User: The target is a transposase: MALTTYSPISTDWPCQVKIPGSYDWERSAVKWLRELVPARYGSYPALLRHPVLLARHAQIQVRHEIRVARTALQTARAELPALGLPESVIEHTIKLYAAEVLQLQHIARSVRAVSEALADASGAPRQGRTPGEIPGPGQ

The starting binder is a nanobody, numbered sequentially: DVQLQESGGGLVQAGGSLRLSCAASGSLDRFINVGWWRQAPGKEREFVARIIGPDVIELADSVKGRFTISIDSAENTLALQMNRLKPEDTAVYYCFADDIDQYWGQGTQVTVSS

Predicted starting complex, target first:
């Protein structure tokens, strides 16, 4: 049986991971996904041997990190002045949190794209998500 | 599933103003960011404005100083105030709300005549 090969050119596919179906692409996916989970999970051979399981954990991890970053952003203007920080540091920190939230959002989409490709390659059923393409004007 | 509904589009003469509104079926503050994109005939979609978190605002360079974006928490609506409109602002304007998934409205036409 041959999978329908599709070369993703969407902005969601991470540049660190080779195109699905290319030589060694699953190993590149695992290498990248390991960077997204706490190092202590690297001690669990089941996650490393089963890329779909590692990808699932990375999804959970990144979504939790998004919630943390959003909380930091949402409370920053009310709470940072109590630390005695200069106004310029407070404003820079708020912009840093906003940038981090956006970066994590992008990473979450990339993990979802890689997770779906890994599931297709293994025959595993996909976890409940909306259809992969994001509808928008002209897309 | 979040539904977004734009309103406020129409025909206006150059130099005029319009205010677009976007109503959402769920609370807007649940999203990582909310904002506006636009698409002119024969052109690619372009970013117009967004709010990230409660109050970090980004505007496209082409609209800075002319457009203002805001959220009305009481009405749960996202607004785009468009001043000093130019013919090149003519486009379909789309509301978006963005978390892991993006949600888009159906669009509202803005036409700026000379």

Advisor: Every structure and binding effect here is computed, not measured.

User: In the binder's CDR2, I52 rests on target A98 and L102, and P54 on Q74. In CDR3, D99's backbone hydrogen-bonds to target Q105 and R109. How do I52T, P54R and D99R together affect the favourability of binding?

Advisor: It is predicted to drop sharply, and the binder cannot be placed reliably. Threonine makes a hydrophobic contact more polar, and two arginines approach an arginine-rich surface; any of the three could be responsible.

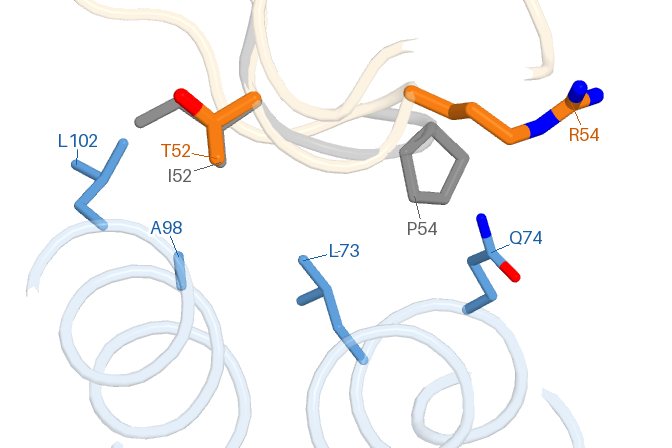
I52T and P54R, overlaid on the earlier pose near target Q74, A98 and L102, with old side chains gray, new ones orange and target residues blue. The close-ups each come from a single predicted structure, whose polar contacts are dashed; the description keeps to bonds found in a majority of the models.

User: In CDR1, R30's backbone bonds to target R70, and I32 touches I66, R70, V101 and Q105. Binder D98 bonds to target Q105 and pairs with R109. Do R30D, I32P and D98A improve or spoil binding?

Advisor: Neither, by prediction. The pose shifts: aspartate keeps the R70 bond, proline touches only R70 and V101, and alanine holds Q105 through its backbone. The R109 salt bridge and several backbone bonds vanish, so the contacts don't explain the tie.

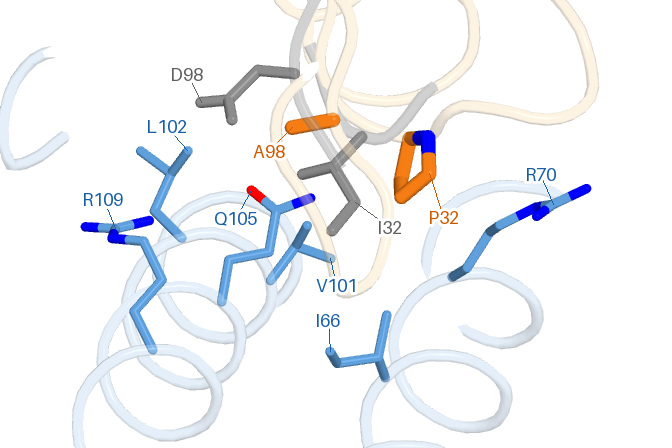
I32P and D98A near target R70, V101, Q105 and R109.

User: Binder N33 grazes target L102 and Q105, beside I52's contact with A98 and L102. What would you expect from N33Q with I52V?

Advisor: Expect roughly unchanged binding. Glutamine reaches L102 and hydrogen-bonds to Q105, while valine keeps both hydrophobic contacts. Losses elsewhere, including binder R50's contact with L102, may offset the gain.

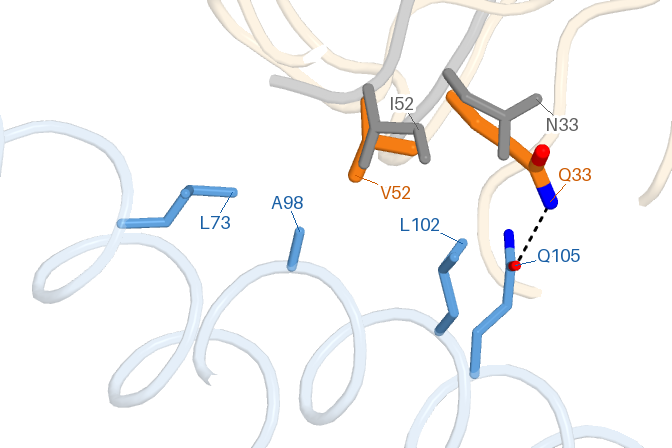
I52V and N33Q near target A98, L102 and Q105.

User: Beyond D99's backbone bonds, binder D101 forms a salt bridge with target R112, and Q102 lies against R109. Would D99S, D101H and Q102H be a step backward?

Advisor: Yes, predicted binding worsens, and no dependable pose emerges. Removing two negative charges near target arginines is a plausible cause.

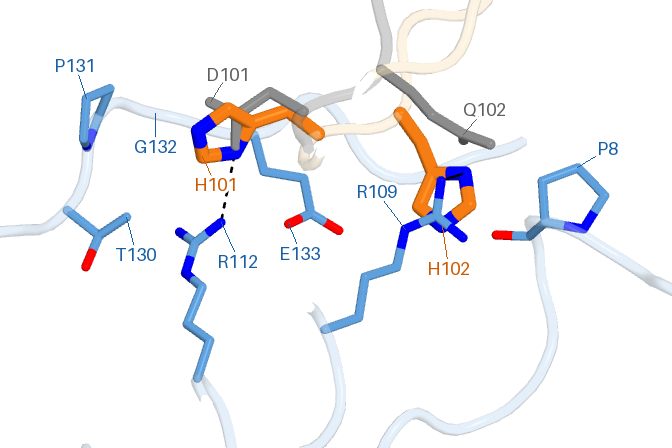
Q102H and D101H near target R109, R112 and E133.

User: Binder R30 holds target R70 through its backbone. How does R30M alone affect binding?

Advisor: Predicted binding weakens. Methionine keeps that bond, but binder F31 loses its backbone bond to R70, and I100 those to R109 and R112. The R30D mutant loses the same bonds yet ties, so the cause is unclear.

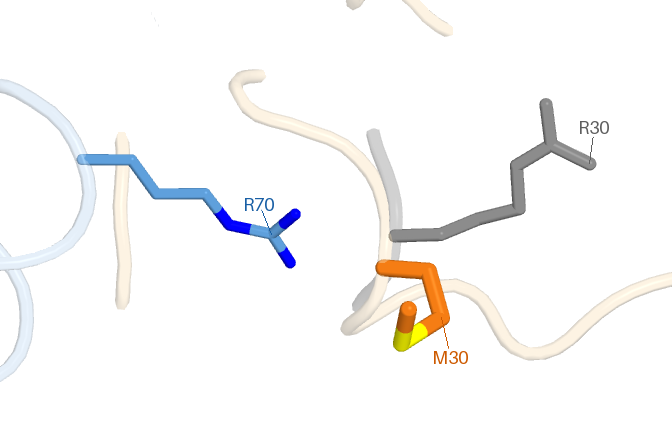
R30M beside target R70.

User: Does I52K, at the binder's contact with target A98 and L102, help or harm?

Advisor: It is predicted to harm binding greatly, leaving no trustworthy pose. Pressing a charge against this hydrophobic patch is probably costly, whereas valine is tolerated.

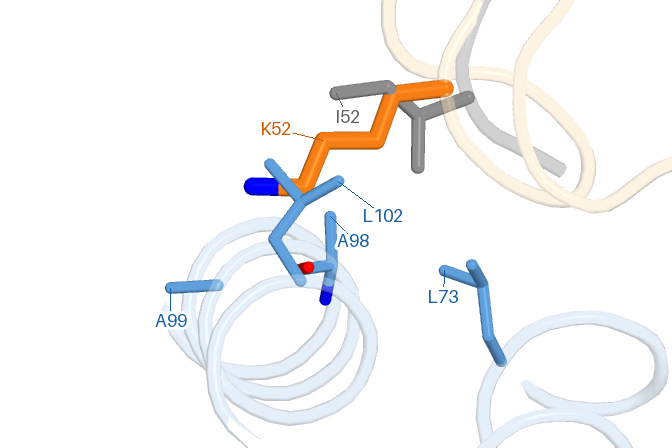
I52K overlaid on the earlier pose near target L73, A98 and L102.

User: What would you expect from D98L, replacing the binder's partner for target Q105 and R109?

Advisor: Expect weaker binding. Leucine leans on Q105 without the hydrogen bond or salt bridge, and the pose shifts. The alanine mutant also lacks that bridge yet ties, so leucine's bulk may matter, or alanine's companion substitutions may compensate.

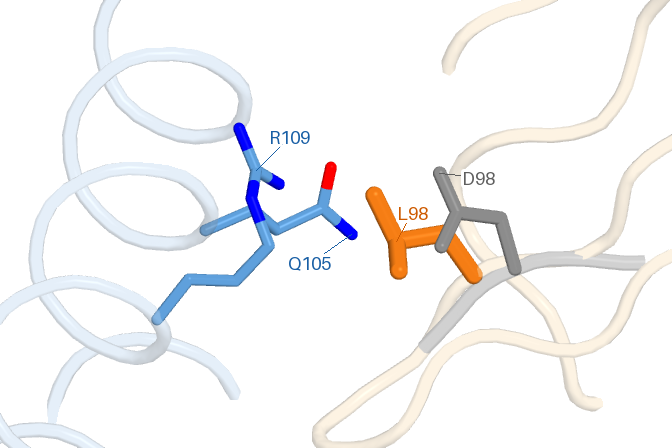
D98L near target Q105 and R109.

User: Binder N33 only brushes the target, E58 in CDR2 has no steady contact, and D99 bonds through its backbone. Would N33T, E58Q and D99E be a step backward?

Advisor: No, a predicted step forward, and this becomes the running best. In a shifted pose, T33 hydrogen-bonds to target Q105, Q58 skims L102, and E99 forms a salt bridge with R70 while keeping its backbone bond to Q105. Glutamate's extra reach may help, though no substitution is tested alone.

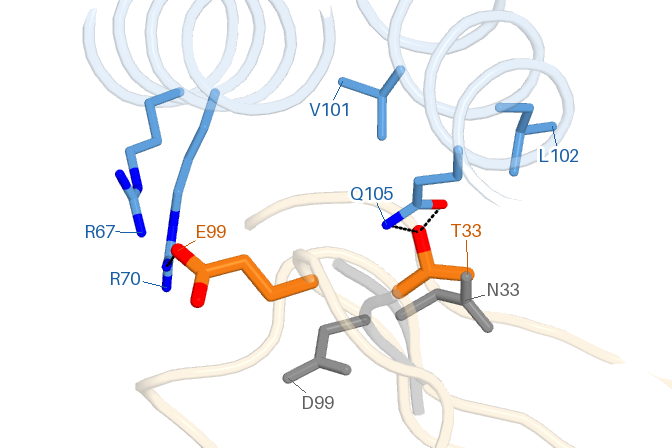
D99E and N33T near target R67, R70 and Q105.

User: In that design, V56 touches target A98, E99 pairs with R70, and Q102 meets R109. How do V56I, E99K and Q102D affect binding?

Advisor: Predicted binding falls steeply, with no reliable placement. Lysine would face the arginine that glutamate attracts, a likely repulsion that echoes the D99R mutant, though both include other substitutions.

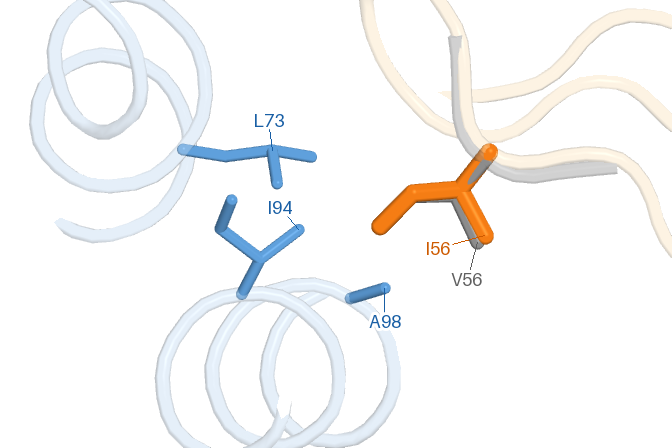
V56I overlaid on the earlier pose near target L73, I94 and A98.

User: Binder V56 sits on target A98, and D101 pairs with R112 while lying near the like-charged E133. Do V56N and D101P improve or spoil binding?

Advisor: They are predicted to spoil it. The pose moves, asparagine meets L73, and proline touches R112 without a charge to pair with it. Binder D29 and R30 lose their R70 bonds. The missing salt bridge and the displaced CDR1 could both contribute.

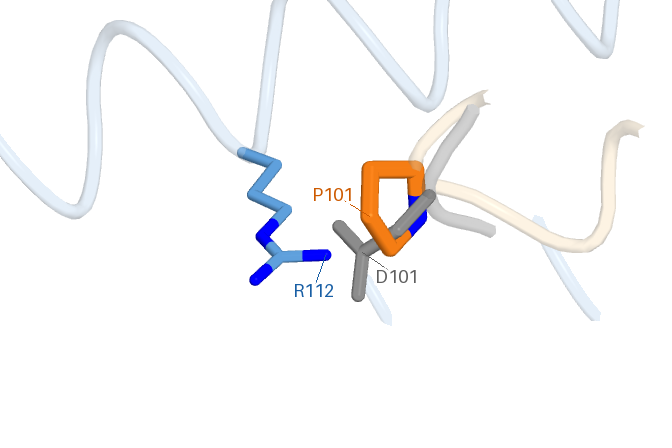
D101P beside target R112, with the old binder overlaid on the new pose.

User: Binder D55 pairs with target R77, V56 contacts A98, and Y103 in CDR3 touches G132. What would you expect from D55P, V56I and Y103I?

Advisor: Expect weaker binding. Isoleucine at 56 adds target I94, but proline hardly reaches R77 and I103 has no steady partner. Those losses probably outweigh the extra hydrophobic contact.

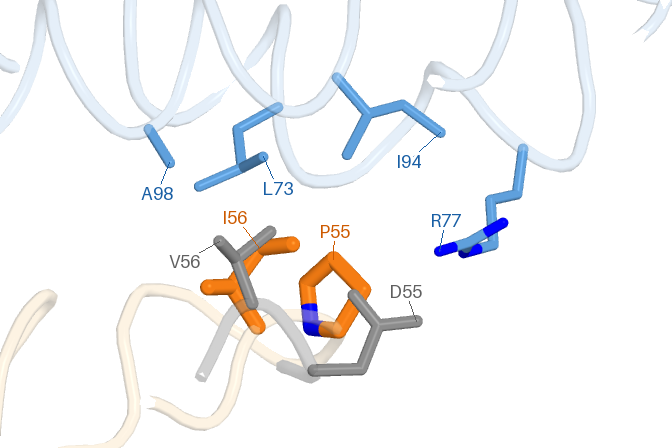
V56I and D55P near target R77, I94 and A98.

User: Binder D29's backbone bonds to target R70, R50 touches L102, and I52 now covers A98, V101 and L102. Would D29N, R50K and I52F set the binder back?

Advisor: Yes, a long way by prediction, and the pose becomes uncertain. Phenylalanine may be too large where isoleucine and valine fit, but the other substitutions could share the blame.

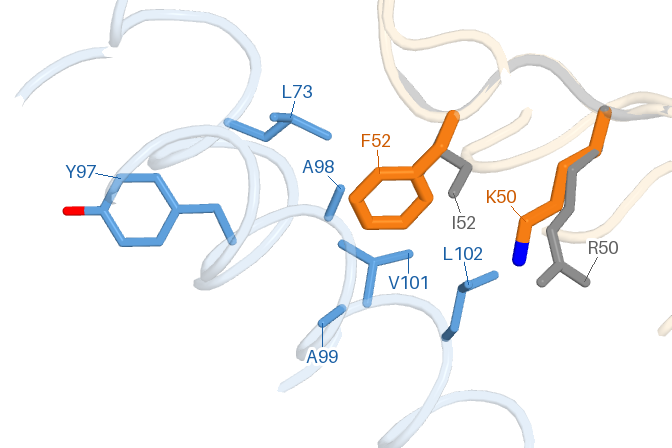
I52F and R50K overlaid on the earlier pose near target A98, V101 and L102.

User: In CDR3, I100 now lies against target R63 and I66. How does I100V affect binding?

Advisor: Predicted binding strengthens, making this the running best. Valine keeps both contacts and adds R67, while binder D101 gains a salt bridge with R63. The smaller side chain may let the loop settle closer.

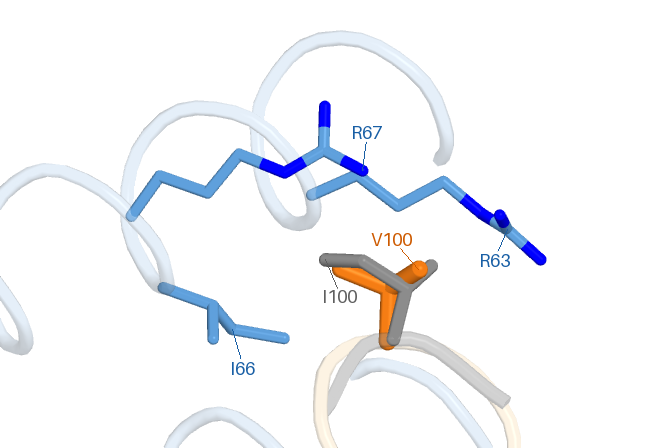
I100V near target R63, I66 and R67.

User: Binder D29 bonds to target R70 through its backbone, and I32 touches R70 and V101. Do D29S and I32V help or harm?

Advisor: They are predicted to help, and both join the running best. Each position keeps its contacts, binder F31 regains its backbone bond to R70, and V100 gains one to R63. Smaller side chains may seat CDR1 better, though their separate effects are unknown.

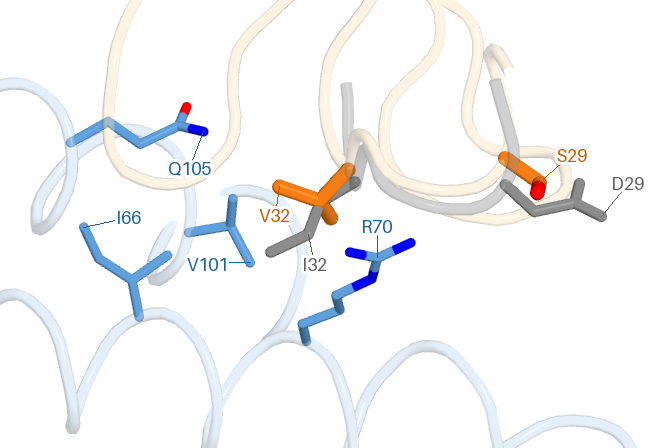
I32V and D29S near target R70 and V101.

User: Binder Q102 rests against target R109. What would you expect from Q102E?

Advisor: Expect little change in binding, so the running best stays. Glutamate forms a salt bridge with R109, while binder W104 loses contact with G136. The new ion pair may only just repay the cost of shedding water.

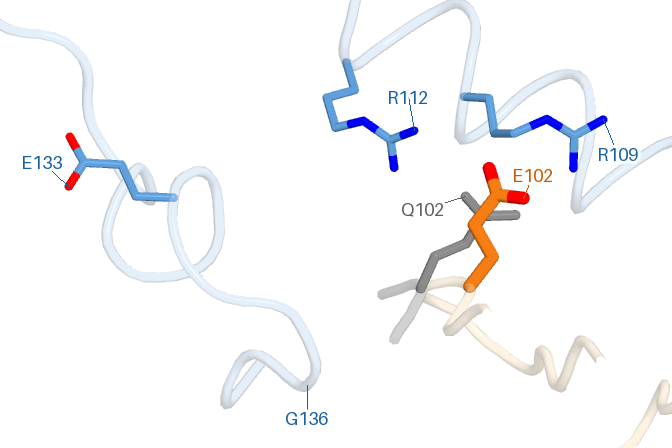
Q102E near target R109, R112 and G136.

User: G53 in CDR2 makes only glancing contact with target L73. Would G53Y be a step backward?

Advisor: Yes, modelled binding worsens. Tyrosine reaches Q74, but binder V100 loses its backbone bond to R63. The loop may need glycine's small size or flexibility.

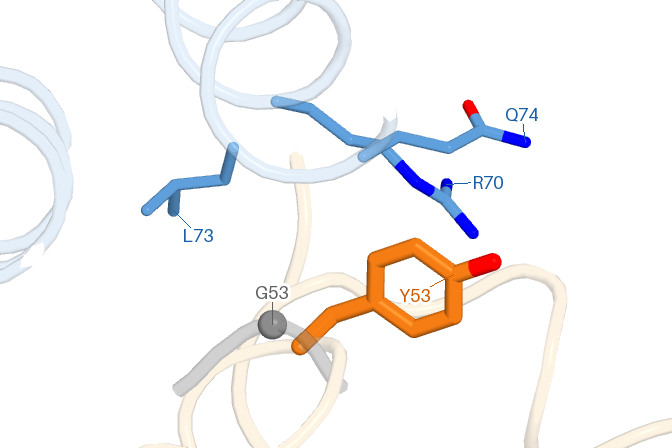
G53Y near target R70, L73 and Q74.

User: Binder F31's backbone bonds to target R70, and D55 pairs with R77. How do F31I and D55T affect binding?

Advisor: Predicted binding drops sharply. Isoleucine only skims R70, and threonine grazes L73 and Q74 instead of pairing with R77. Binder R30 and E99 also lose their bonds to R70. Loosening the hold on both arginines probably outweighs a few contacts gained elsewhere.

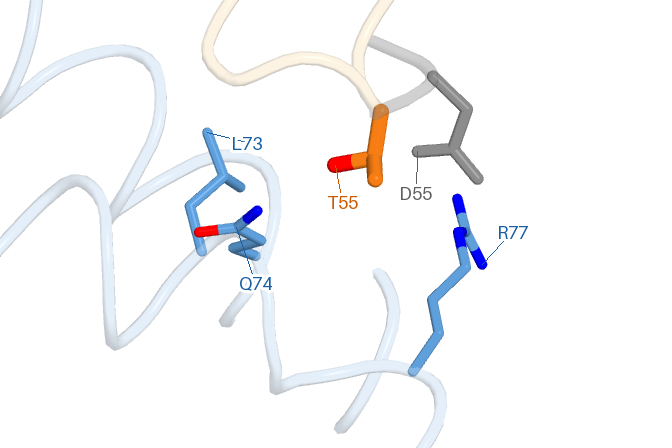
D55T near target L73, Q74 and R77.

User: Which design is best overall?

Advisor: The one carrying D29S, I32V, N33T, E58Q, D99E and I100V, predicted to bind far better than the start, with a confidently modelled interface: DVQLQESGGGLVQAGGSLRLSCAASGSLSRFVTVGWWRQAPGKEREFVARIIGPDVIQLADSVKGRFTISIDSAENTLALQMNRLKPEDTAVYYCFADEVDQYWGQGTQVTVSS

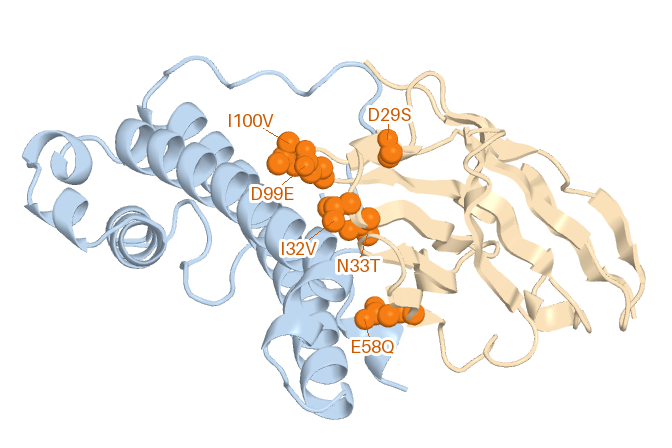
The final complex, target pale blue and binder pale orange, with side chains that differ from the start as orange spheres.

User: What does this target want from a binder?

Advisor: The predictions favor acidic side chains facing its helical arginines: binder D55 for target R77, D98 for R109, E99 for R67 and R70, and D101 for R63 and R112. Extra acid is no guarantee, as Q102E shows.

They also favor modest, branched hydrophobic side chains: binder V32 against target R70 and V101, I52 and V56 on the patch around A98, and V100 against R63, I66 and R67. The backbone of binder residues 29 to 31 holds target R70, T33 offers a hydroxyl to Q105, and framework R45 and W104 meet the target loop around P137.

The predictions argue against lysine at binder position 52, tyrosine at 53, leucine at 98 and methionine at 30. Less certainly, since the evidence comes from combined substitutions, they discourage positive charge at 99, polar or aromatic residues at 52, replacing F31, and removing the acids at 55 and 101.